Interviewer: What is the target?

Designer: A protein of the ribosomal L7Ae/L30e/S12e/Gadd45 family from Gemmatimonadota, possibly just one domain of it.

Interviewer: The target's sequence is: MTDEIAKRKALGLIGLGLRGRLAVVGVQQVRDAAKHGKLKVALVANDASKNSLDKVVGLLKAREVPVIDRLSALELGTVAGREAVAVIGVTNTGLARGIRDAFSGSAAEEVRGRSEPRTVRD

The starting binder, an 88-residue minibinder, is: MSKREEIKELKRNVVEFKKDLKKFPPNPAQLVDFFKELKKRFDEVFGDKEATKELKKKYDEALERYKKGDKKALKEILELVDKLLEKL

The predicted pose of the binder on its target:
Amino acid sequence: MTDEIAKRKALGLIGLGLRGRLAVVGVQQVRDAAKHGKLKVALVANDASKNSLDKVVGLLKAREVPVIDRLSALELGTVAGREAVAVIGVTNTGLARGIRDAFSGSAAEEVRGRSEPRTVRD
Amino acid sequence: MSKREEIKELKRNVVEFKKDLKKFPPNPAQLVDFFKELKKRFDEVFGDKEATKELKKKYDEALERYKKGDKKALKEILELVDKLLEKL
């Protein structure tokens, strides 16, 4: 309902993923997961420096990985047990869906996953 | 990481999970996926230890019932997690 509630739900699911090995932390691990097609959604800090993100954002776009940039580096860091984190990648479909859904009522970014045209007969 | 360190991390993760479960309960499908990964971690730590085979079997069976909508199975899984932790 509120942005704060959406963030708390998303951070809870991110934490569950990290505790369950269903998410990875940091630019290198996220790049590796994206290259192997394992990444279902990426959480990119909305206040990370351009240098921190240059190599990961381009890869995420090329691999059509959905990106959510509604969380700060501090918020991502806290859930990961670090001071600050620029990116977390979620590798589990159900968690990724739950995280994206948490932001749906808060103007979350549209997810582009379809490359096939729709038929008009429907 | 040593096996002793893996055990400490596993215990810590379960404690933090239980705290989160009270505050921000995940939906059943998300819990199923977490419990599947948690079981894999127990398998890695215990290997073929005979003392844990029956507990692991009951864990898998309770998780299947939970997937099918048996809400009482969640409590059983949590109790089995505790029993498996005691074997560490």

Where do they meet?

Designer: On a mostly helical patch of the target, with greasy Leu16 and Leu95, exposed backbone at Gly20, and positive charges at Arg8, Arg19 and Arg21. Target Leu22 and Asn92 sit in loops. The binder presents two helices and the loop between them. Every structure and binding effect here is computed, not measured.

Interviewer: If we change the binder's glutamine 30 to phenylalanine and arginine 41 to tryptophan, do we lose affinity?

Designer: Yes, predicted affinity falls sharply. In the second helix, Gln30 rests on target Leu95, and Arg41 lies against target Arg21 despite their like charges. The mutant has no dependable pose, so neither ring can be blamed individually. The starting design remains the incumbent, our best so far.

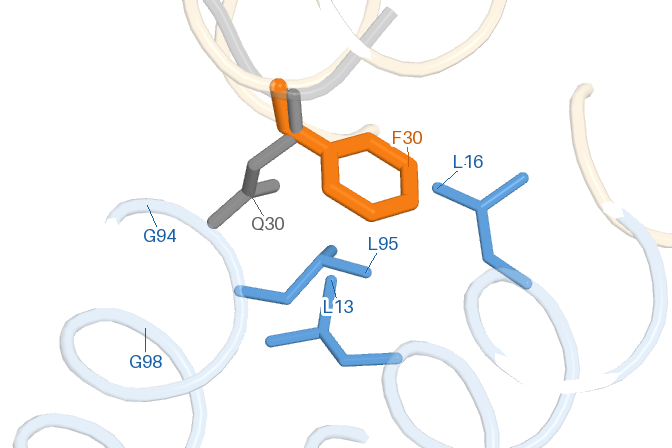
Glutamine 30 to phenylalanine, overlaid on the earlier pose near target Leu13, Leu16 and Leu95, with the old side chain gray, the new one orange and target residues blue. Throughout, dashed lines are the polar contacts of just the one model drawn; some don't hold up in repeat predictions, and the text doesn't count them.

Interviewer: Is changing proline 26 to methionine, aspartate 33 to methionine and phenylalanine 34 to threonine harmful or helpful?

Designer: Very harmful, the predictions suggest. The loop's Pro26 touches target Leu16, Asp33 hydrogen-bonds to target Asn92, and Phe34 covers target Leu16, Arg19 and Gly20. No clear binding mode survives, perhaps because threonine is too small to replace that ring.

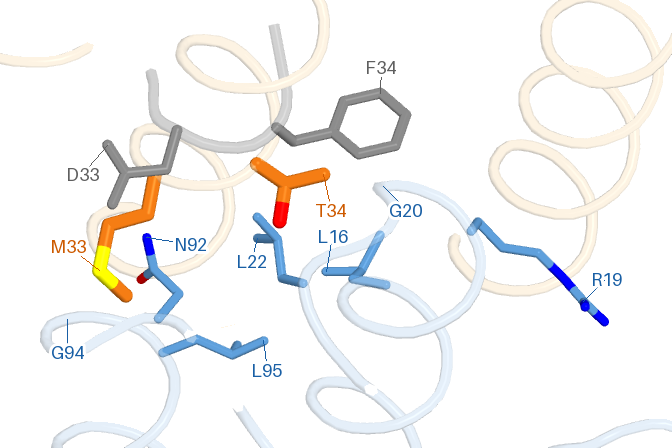
Phenylalanine 34 to threonine and aspartate 33 to methionine, with target Leu16, Arg19, Gly20 and Asn92.

Interviewer: Do asparagine 13 to phenylalanine and glutamate 16 to glutamine compromise binding relative to the incumbent?

Designer: Yes, modelled binding suffers badly. Both original residues sit in the first helix against target Arg19. The mutant's placement is uncertain, but added bulk and a lost negative charge could each matter beside an arginine.

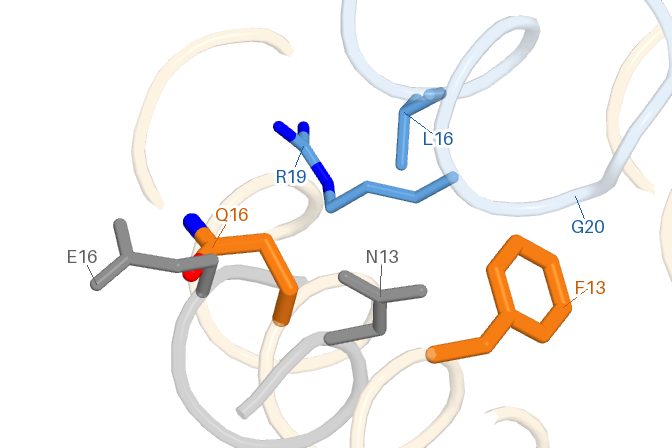
Asparagine 13 to phenylalanine and glutamate 16 to glutamine, with target Leu16, Arg19 and Gly20.

Interviewer: Are phenylalanine 17 to leucine and arginine 41 to tyrosine likely to harm binding?

Designer: Yes, great harm is expected. Phe17, in the first helix, lies on target Leu16. Leucine keeps the greasiness with less surface, while tyrosine alters the contact with target Arg21. Without a reliable complex, the effects can't be separated.

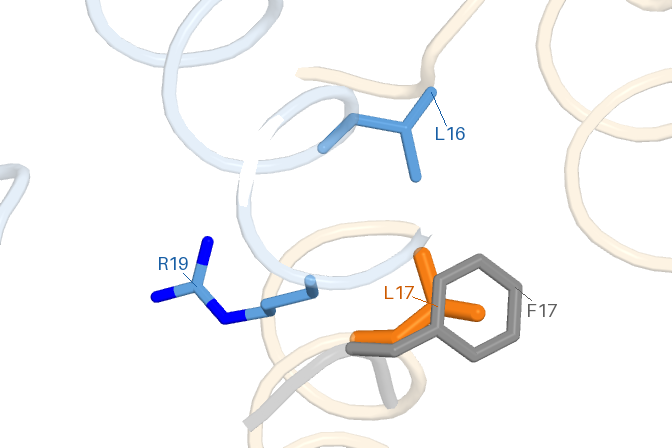
Phenylalanine 17 to leucine, overlaid on the earlier pose beside target Leu16 and Arg19.

Interviewer: Do we lose affinity with glutamate 16 to arginine, aspartate 20 to lysine and phenylalanine 34 to arginine?

Designer: Yes, computed affinity drops steeply. The incumbent's Asp20 forms a salt bridge with target Arg19, which Glu16 and Phe34 also touch. Surrounding that arginine with positive charges plausibly repels it, though the mutant settles nowhere convincingly.

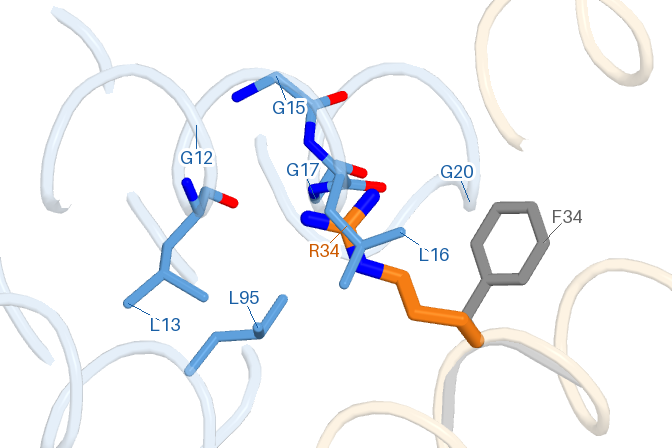
Phenylalanine 34 to arginine, overlaid on the earlier pose near target Leu13, Leu16 and Gly20.

Interviewer: Harmful or helpful: asparagine 13 to phenylalanine, phenylalanine 24 to tyrosine and arginine 41 to tyrosine?

Designer: Apparently very harmful to predicted binding. The original residues meet target Arg19, Arg8 and Arg21, respectively, and no trustworthy pose replaces theirs. The loop replacement at 24 adds only a hydroxyl, and the other two have already appeared in poor mutants, so I suspect those more.

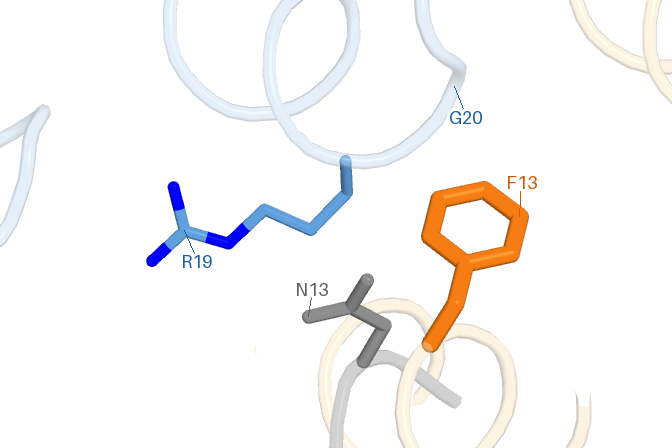
Asparagine 13 to phenylalanine, beside target Arg19 and Gly20.

Interviewer: Do glutamate 16 to aspartate and phenylalanine 17 to tyrosine compromise binding?

Designer: Yes, severely in the prediction, which leaves the docking unresolved. Both look conservative, but aspartate has less reach toward target Arg19, and tyrosine brings a polar hydroxyl near greasy target Leu16. Either might disturb the fit.

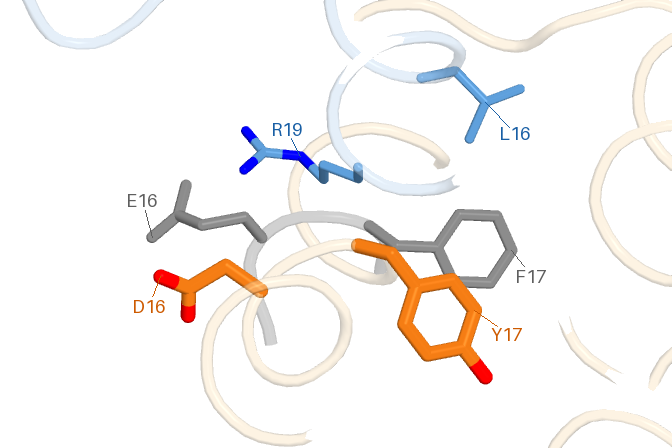
Phenylalanine 17 to tyrosine and glutamate 16 to aspartate, with target Leu16 and Arg19.

Interviewer: Is phenylalanine 17 to tyrosine likely to be harmful alongside aspartate 33 to glutamate?

Designer: Yes, the pair is predicted to be much worse, with no firm pose. Lengthening Asp33 could spoil its hydrogen bond to target Asn92. Tyr17 is common to this mutant and the previous one, which casts suspicion on it without isolating it.

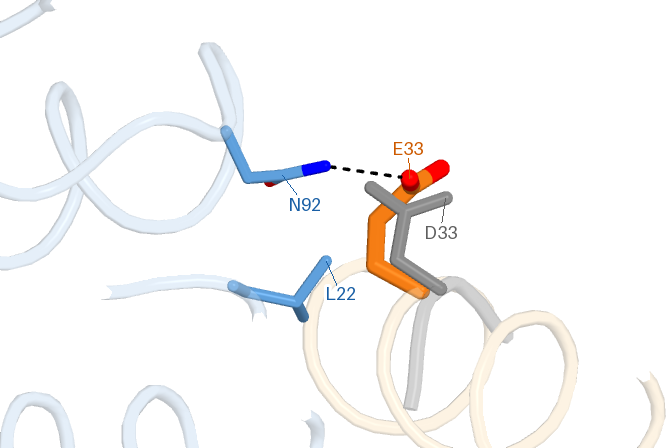
Aspartate 33 to glutamate, near target Leu22 and Asn92.

Interviewer: If we make glutamate 16 to aspartate, proline 26 to arginine and glutamine 30 to asparagine, does affinity fall?

Designer: Yes, by a wide computed margin. Shorter side chains may fall short of target Arg19 and Leu95, and arginine puts a flexible, charged group where rigid proline meets target Leu16. These are guesses, since the mutant can't be placed reliably.

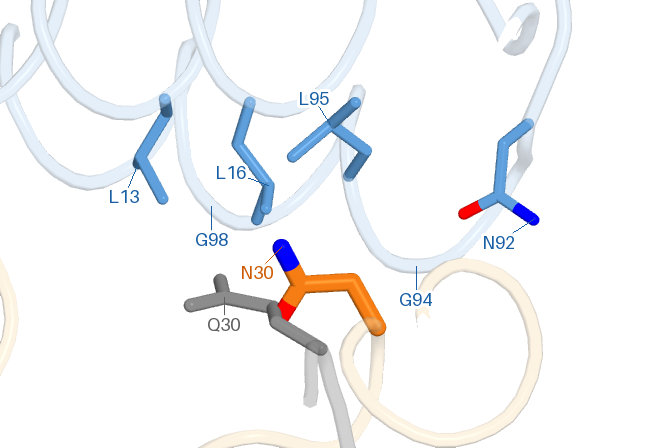
Glutamine 30 to asparagine, near target Leu13, Leu16 and Leu95.

Interviewer: Do asparagine 13 to aspartate, glutamine 30 to phenylalanine and arginine 41 to tryptophan harm or help?

Designer: They harm predicted binding greatly. This is the first mutant plus an acid beside target Arg19. Whatever attraction that offers, it doesn't restore a credible complex.

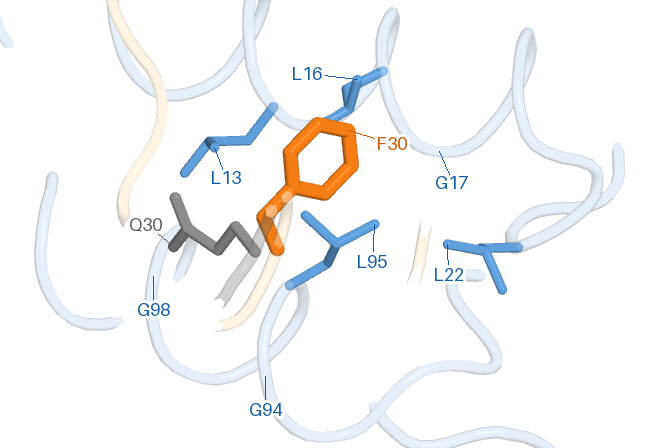
Glutamine 30 to phenylalanine, overlaid on the earlier pose among target Leu13, Leu16, Leu95 and Gly98.

Interviewer: Do glutamate 37 to proline and glutamate 44 to asparagine compromise binding relative to the incumbent?

Designer: Yes, modelled binding is weaker, though this mutant does hold a pose. Both glutamates, in the second helix, form salt bridges with target Arg21, and the mutant loses them. Pro37 keeps the contact with target Leu22 but not Gly20, Asn44 has no lasting partner, and binder Phe24 shifts from target Arg8 to Lys9. Proline may also strain the helix, since it can't donate a backbone hydrogen bond.

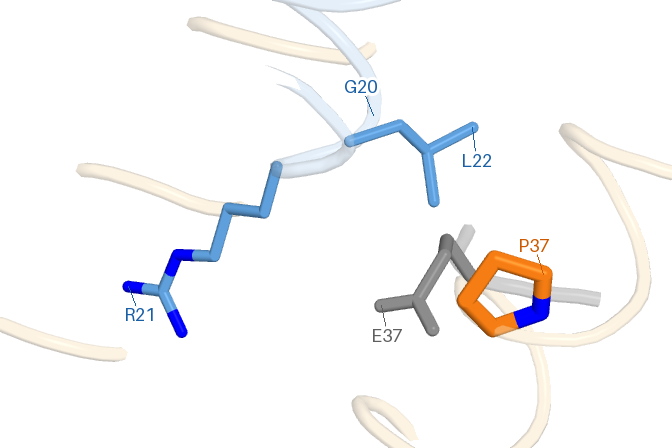
Glutamate 37 to proline, with target Gly20, Arg21 and Leu22.

Interviewer: Are lysine 40 to tyrosine, arginine 41 to leucine and glutamate 44 to arginine likely to be harmful?

Designer: Yes, the expected loss is large. All three positions face target Arg21, although Lys40 only grazes it. The mutant's pose is undetermined, but it gives up Arg41 and turns an attraction at 44 into a possible repulsion.

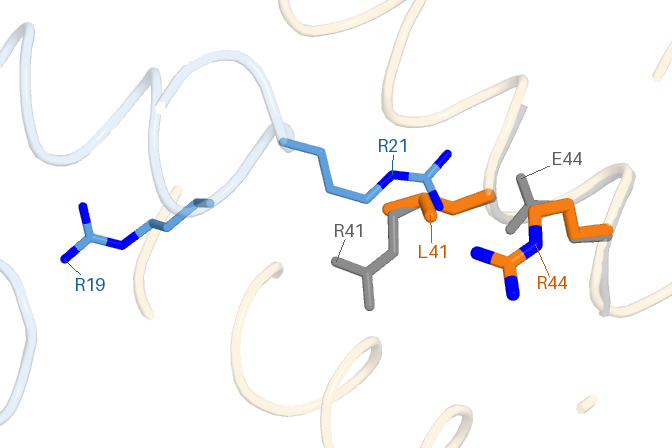
Arginine 41 to leucine and glutamate 44 to arginine, overlaid on the earlier pose near target Arg19 and Arg21.

Interviewer: Do we lose affinity with glutamate 16 to tyrosine, aspartate 33 to asparagine and phenylalanine 34 to aspartate?

Designer: Yes, a great deal in the prediction, and no definite arrangement emerges. Asparagine could still hydrogen-bond to target Asn92. Likelier problems are the acid lost beside target Arg19 and the small, charged residue replacing the ring on target Leu16.

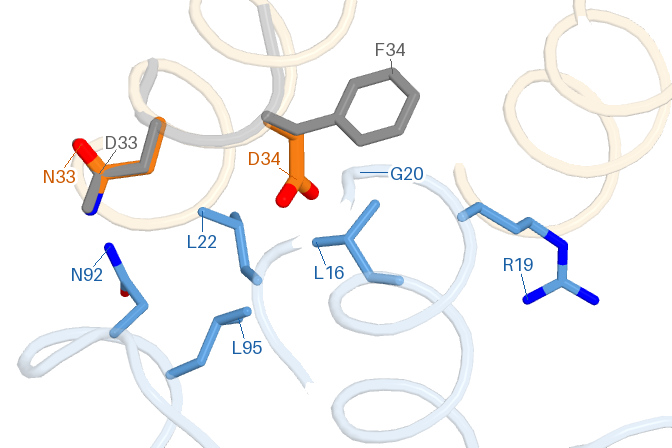
Phenylalanine 34 to aspartate and aspartate 33 to asparagine, overlaid on the earlier pose near target Leu16, Gly20 and Asn92.

Interviewer: Is combining phenylalanine 17 to aspartate, glutamate 37 to tyrosine and arginine 41 to tyrosine harmful or helpful?

Designer: Strongly harmful, as computed. It swaps a greasy partner of target Leu16 for a charge, and both charged residues against target Arg21 for rings. Either region could explain why it docks so uncertainly.

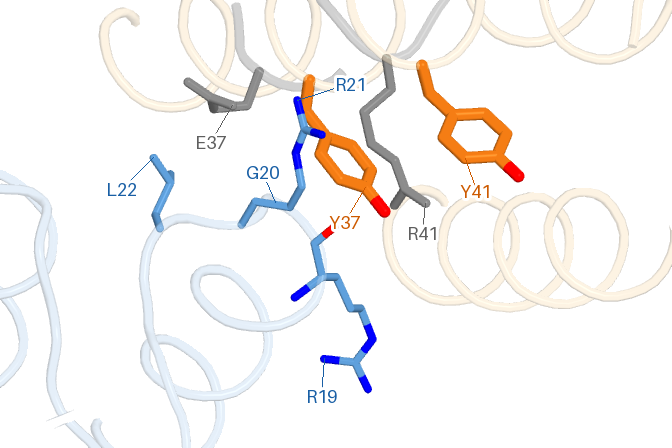
Glutamate 37 to tyrosine and arginine 41 to tyrosine, overlaid on the earlier pose beside target Gly20, Arg21 and Leu22.

Interviewer: Do phenylalanine 24 to arginine and glutamate 37 to aspartate compromise binding?

Designer: Yes, predicted binding is far weaker, with no settled pose. Arginine at 24 would face the like charge of target Arg8. Aspartate keeps the charge of Glu37 but may lack its reach across target Gly20, Arg21 and Leu22.

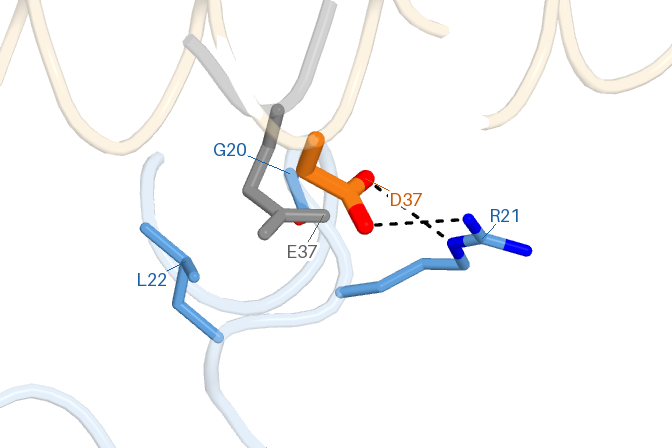
Glutamate 37 to aspartate, with target Gly20, Arg21 and Leu22.

Interviewer: Is harm likely from phenylalanine 34 to aspartate, glutamate 37 to aspartate and glutamate 44 to arginine?

Designer: Yes, substantial harm is predicted. The ring over target Leu16 goes, while one acid facing target Arg21 is shortened and another becomes a base. The resulting complex is too uncertain to show which matters most.

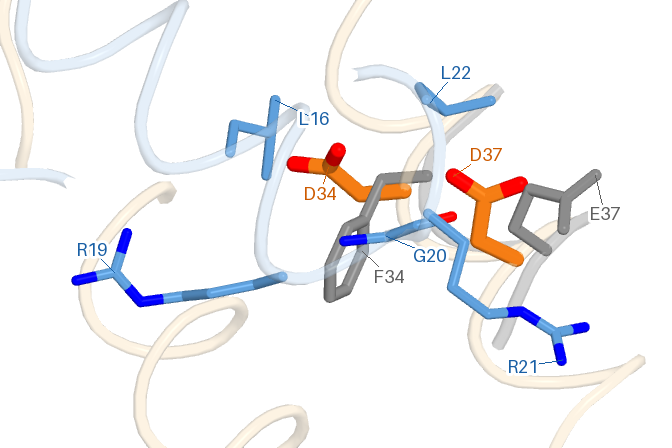
Phenylalanine 34 to aspartate and glutamate 37 to aspartate, overlaid on the earlier pose near target Leu16, Gly20 and Arg21.

Interviewer: If we make glutamate 16 to tyrosine and phenylalanine 34 to glutamate, do we lose affinity?

Designer: Yes, modelled affinity plunges, again without a believable pose. In effect, a ring and an acid trade places around target Arg19. I infer that the acid is a poor cover for target Leu16 and Gly20, even with a positive charge nearby.

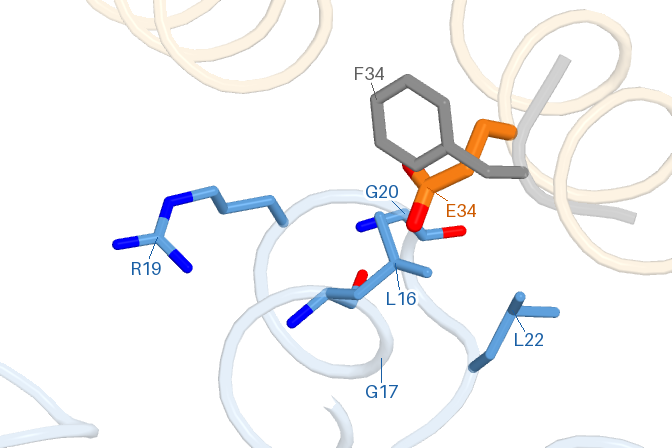
Phenylalanine 34 to glutamate, overlaid on the earlier pose near target Leu16, Arg19 and Gly20.

Interviewer: Are phenylalanine 24 to tyrosine, aspartate 33 to isoleucine and glutamate 44 to glutamine harmful or helpful?

Designer: Helpful, apparently: predicted binding improves. Tyr24 still rests on target Arg8. Ile33 gives up the hydrogen bond to target Asn92 and lies against target Gly94 and Leu95, a surface that plausibly suits a nonpolar side chain. Gln44 loses the salt bridge to target Arg21, but binder Glu6 gains one. No replacement earns the credit alone, and all three carry forward in the new incumbent.

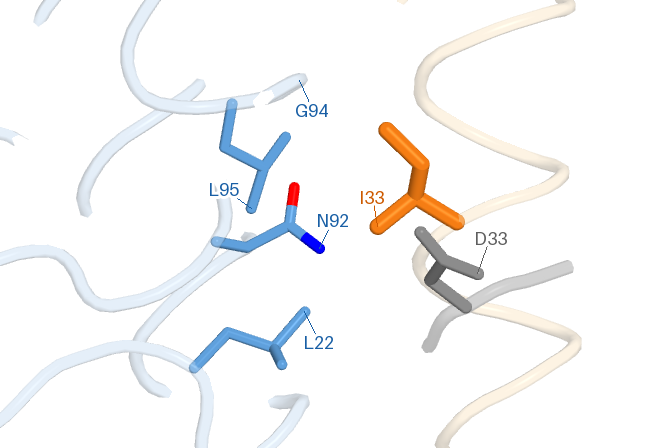
Aspartate 33 to isoleucine, with target Asn92, Gly94 and Leu95.

Interviewer: Do asparagine 27 to aspartate and glutamine 30 to phenylalanine compromise binding relative to that incumbent?

Designer: No, they are a predicted improvement, and both are kept. Loop position 27 has no persistent target contact before or after. In the incumbent, Gln30 touches target Leu13 and Leu95; Phe30 keeps these and reaches target Gly98, plausibly filling a greasy patch better. Binder Arg41 also gains a hydrogen bond to the backbone of target Arg19. The earlier Phe30 mutants both carried Trp41, which may explain their losses, though the rest of the binder differs too.

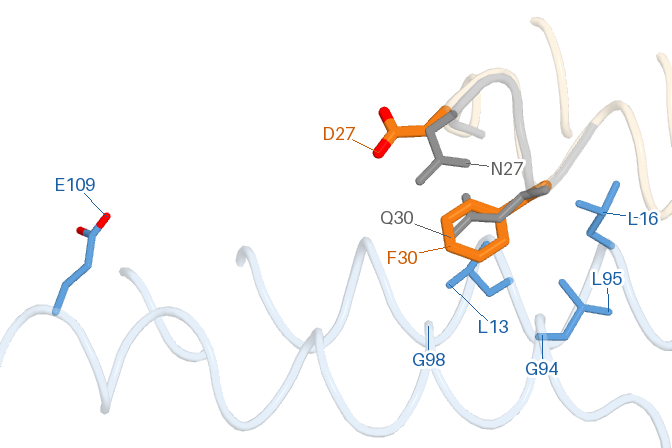
Glutamine 30 to phenylalanine and asparagine 27 to aspartate, with target Leu13, Leu95, Gly98 and Glu109.

Interviewer: Which design is best overall?

Designer: That one, with Tyr24, Asp27, Phe30, Ile33 and Gln44. Its predicted binding is far better than the starting design's, and its interface is modelled with confidence.

Its sequence is: MSKREEIKELKRNVVEFKKDLKKYPPDPAFLVIFFKELKKRFDQVFGDKEATKELKKKYDEALERYKKGDKKALKEILELVDKLLEKL

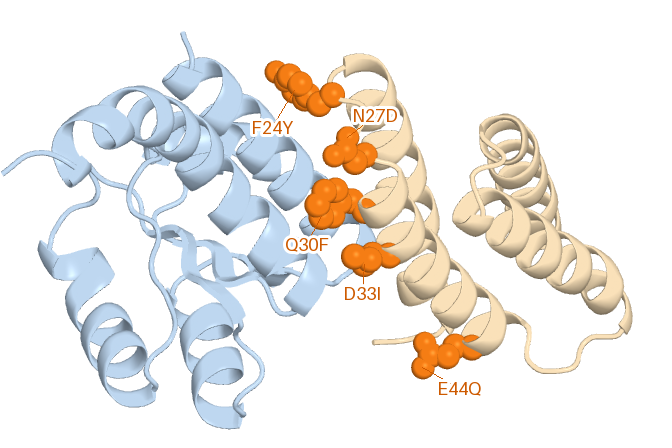
The whole final complex, with the target pale blue, the binder pale orange and side chains that differ from the start as orange spheres.

Interviewer: What does this target want from a binder?

Designer: The predictions favor a nonpolar center: binder Phe17, Pro26 and Phe34 on target Leu16, Phe30 against target Leu13, Leu95 and Gly98, and Ile33 on target Gly94.

Around it, they favor partners for the target's arginines. Arg19 takes a salt bridge from binder Asp20, with Asn13 and Glu16 alongside. Arg21 pairs with binder Glu6 and Glu9, so the acid at 44 appears dispensable. Arg8 takes an aromatic ring at binder position 24. They also favor keeping binder Glu37, which ends up against target Leu22, and Arg41, which hydrogen-bonds to the target's backbone despite the like charge nearby.

Every mutant replaces several residues, so the cautions are inferences. The predictions argue against small or charged side chains at binder positions 17 and 34, new positive charges facing the target's arginines, proline within the second helix, and trading Arg41 for a ring or leucine.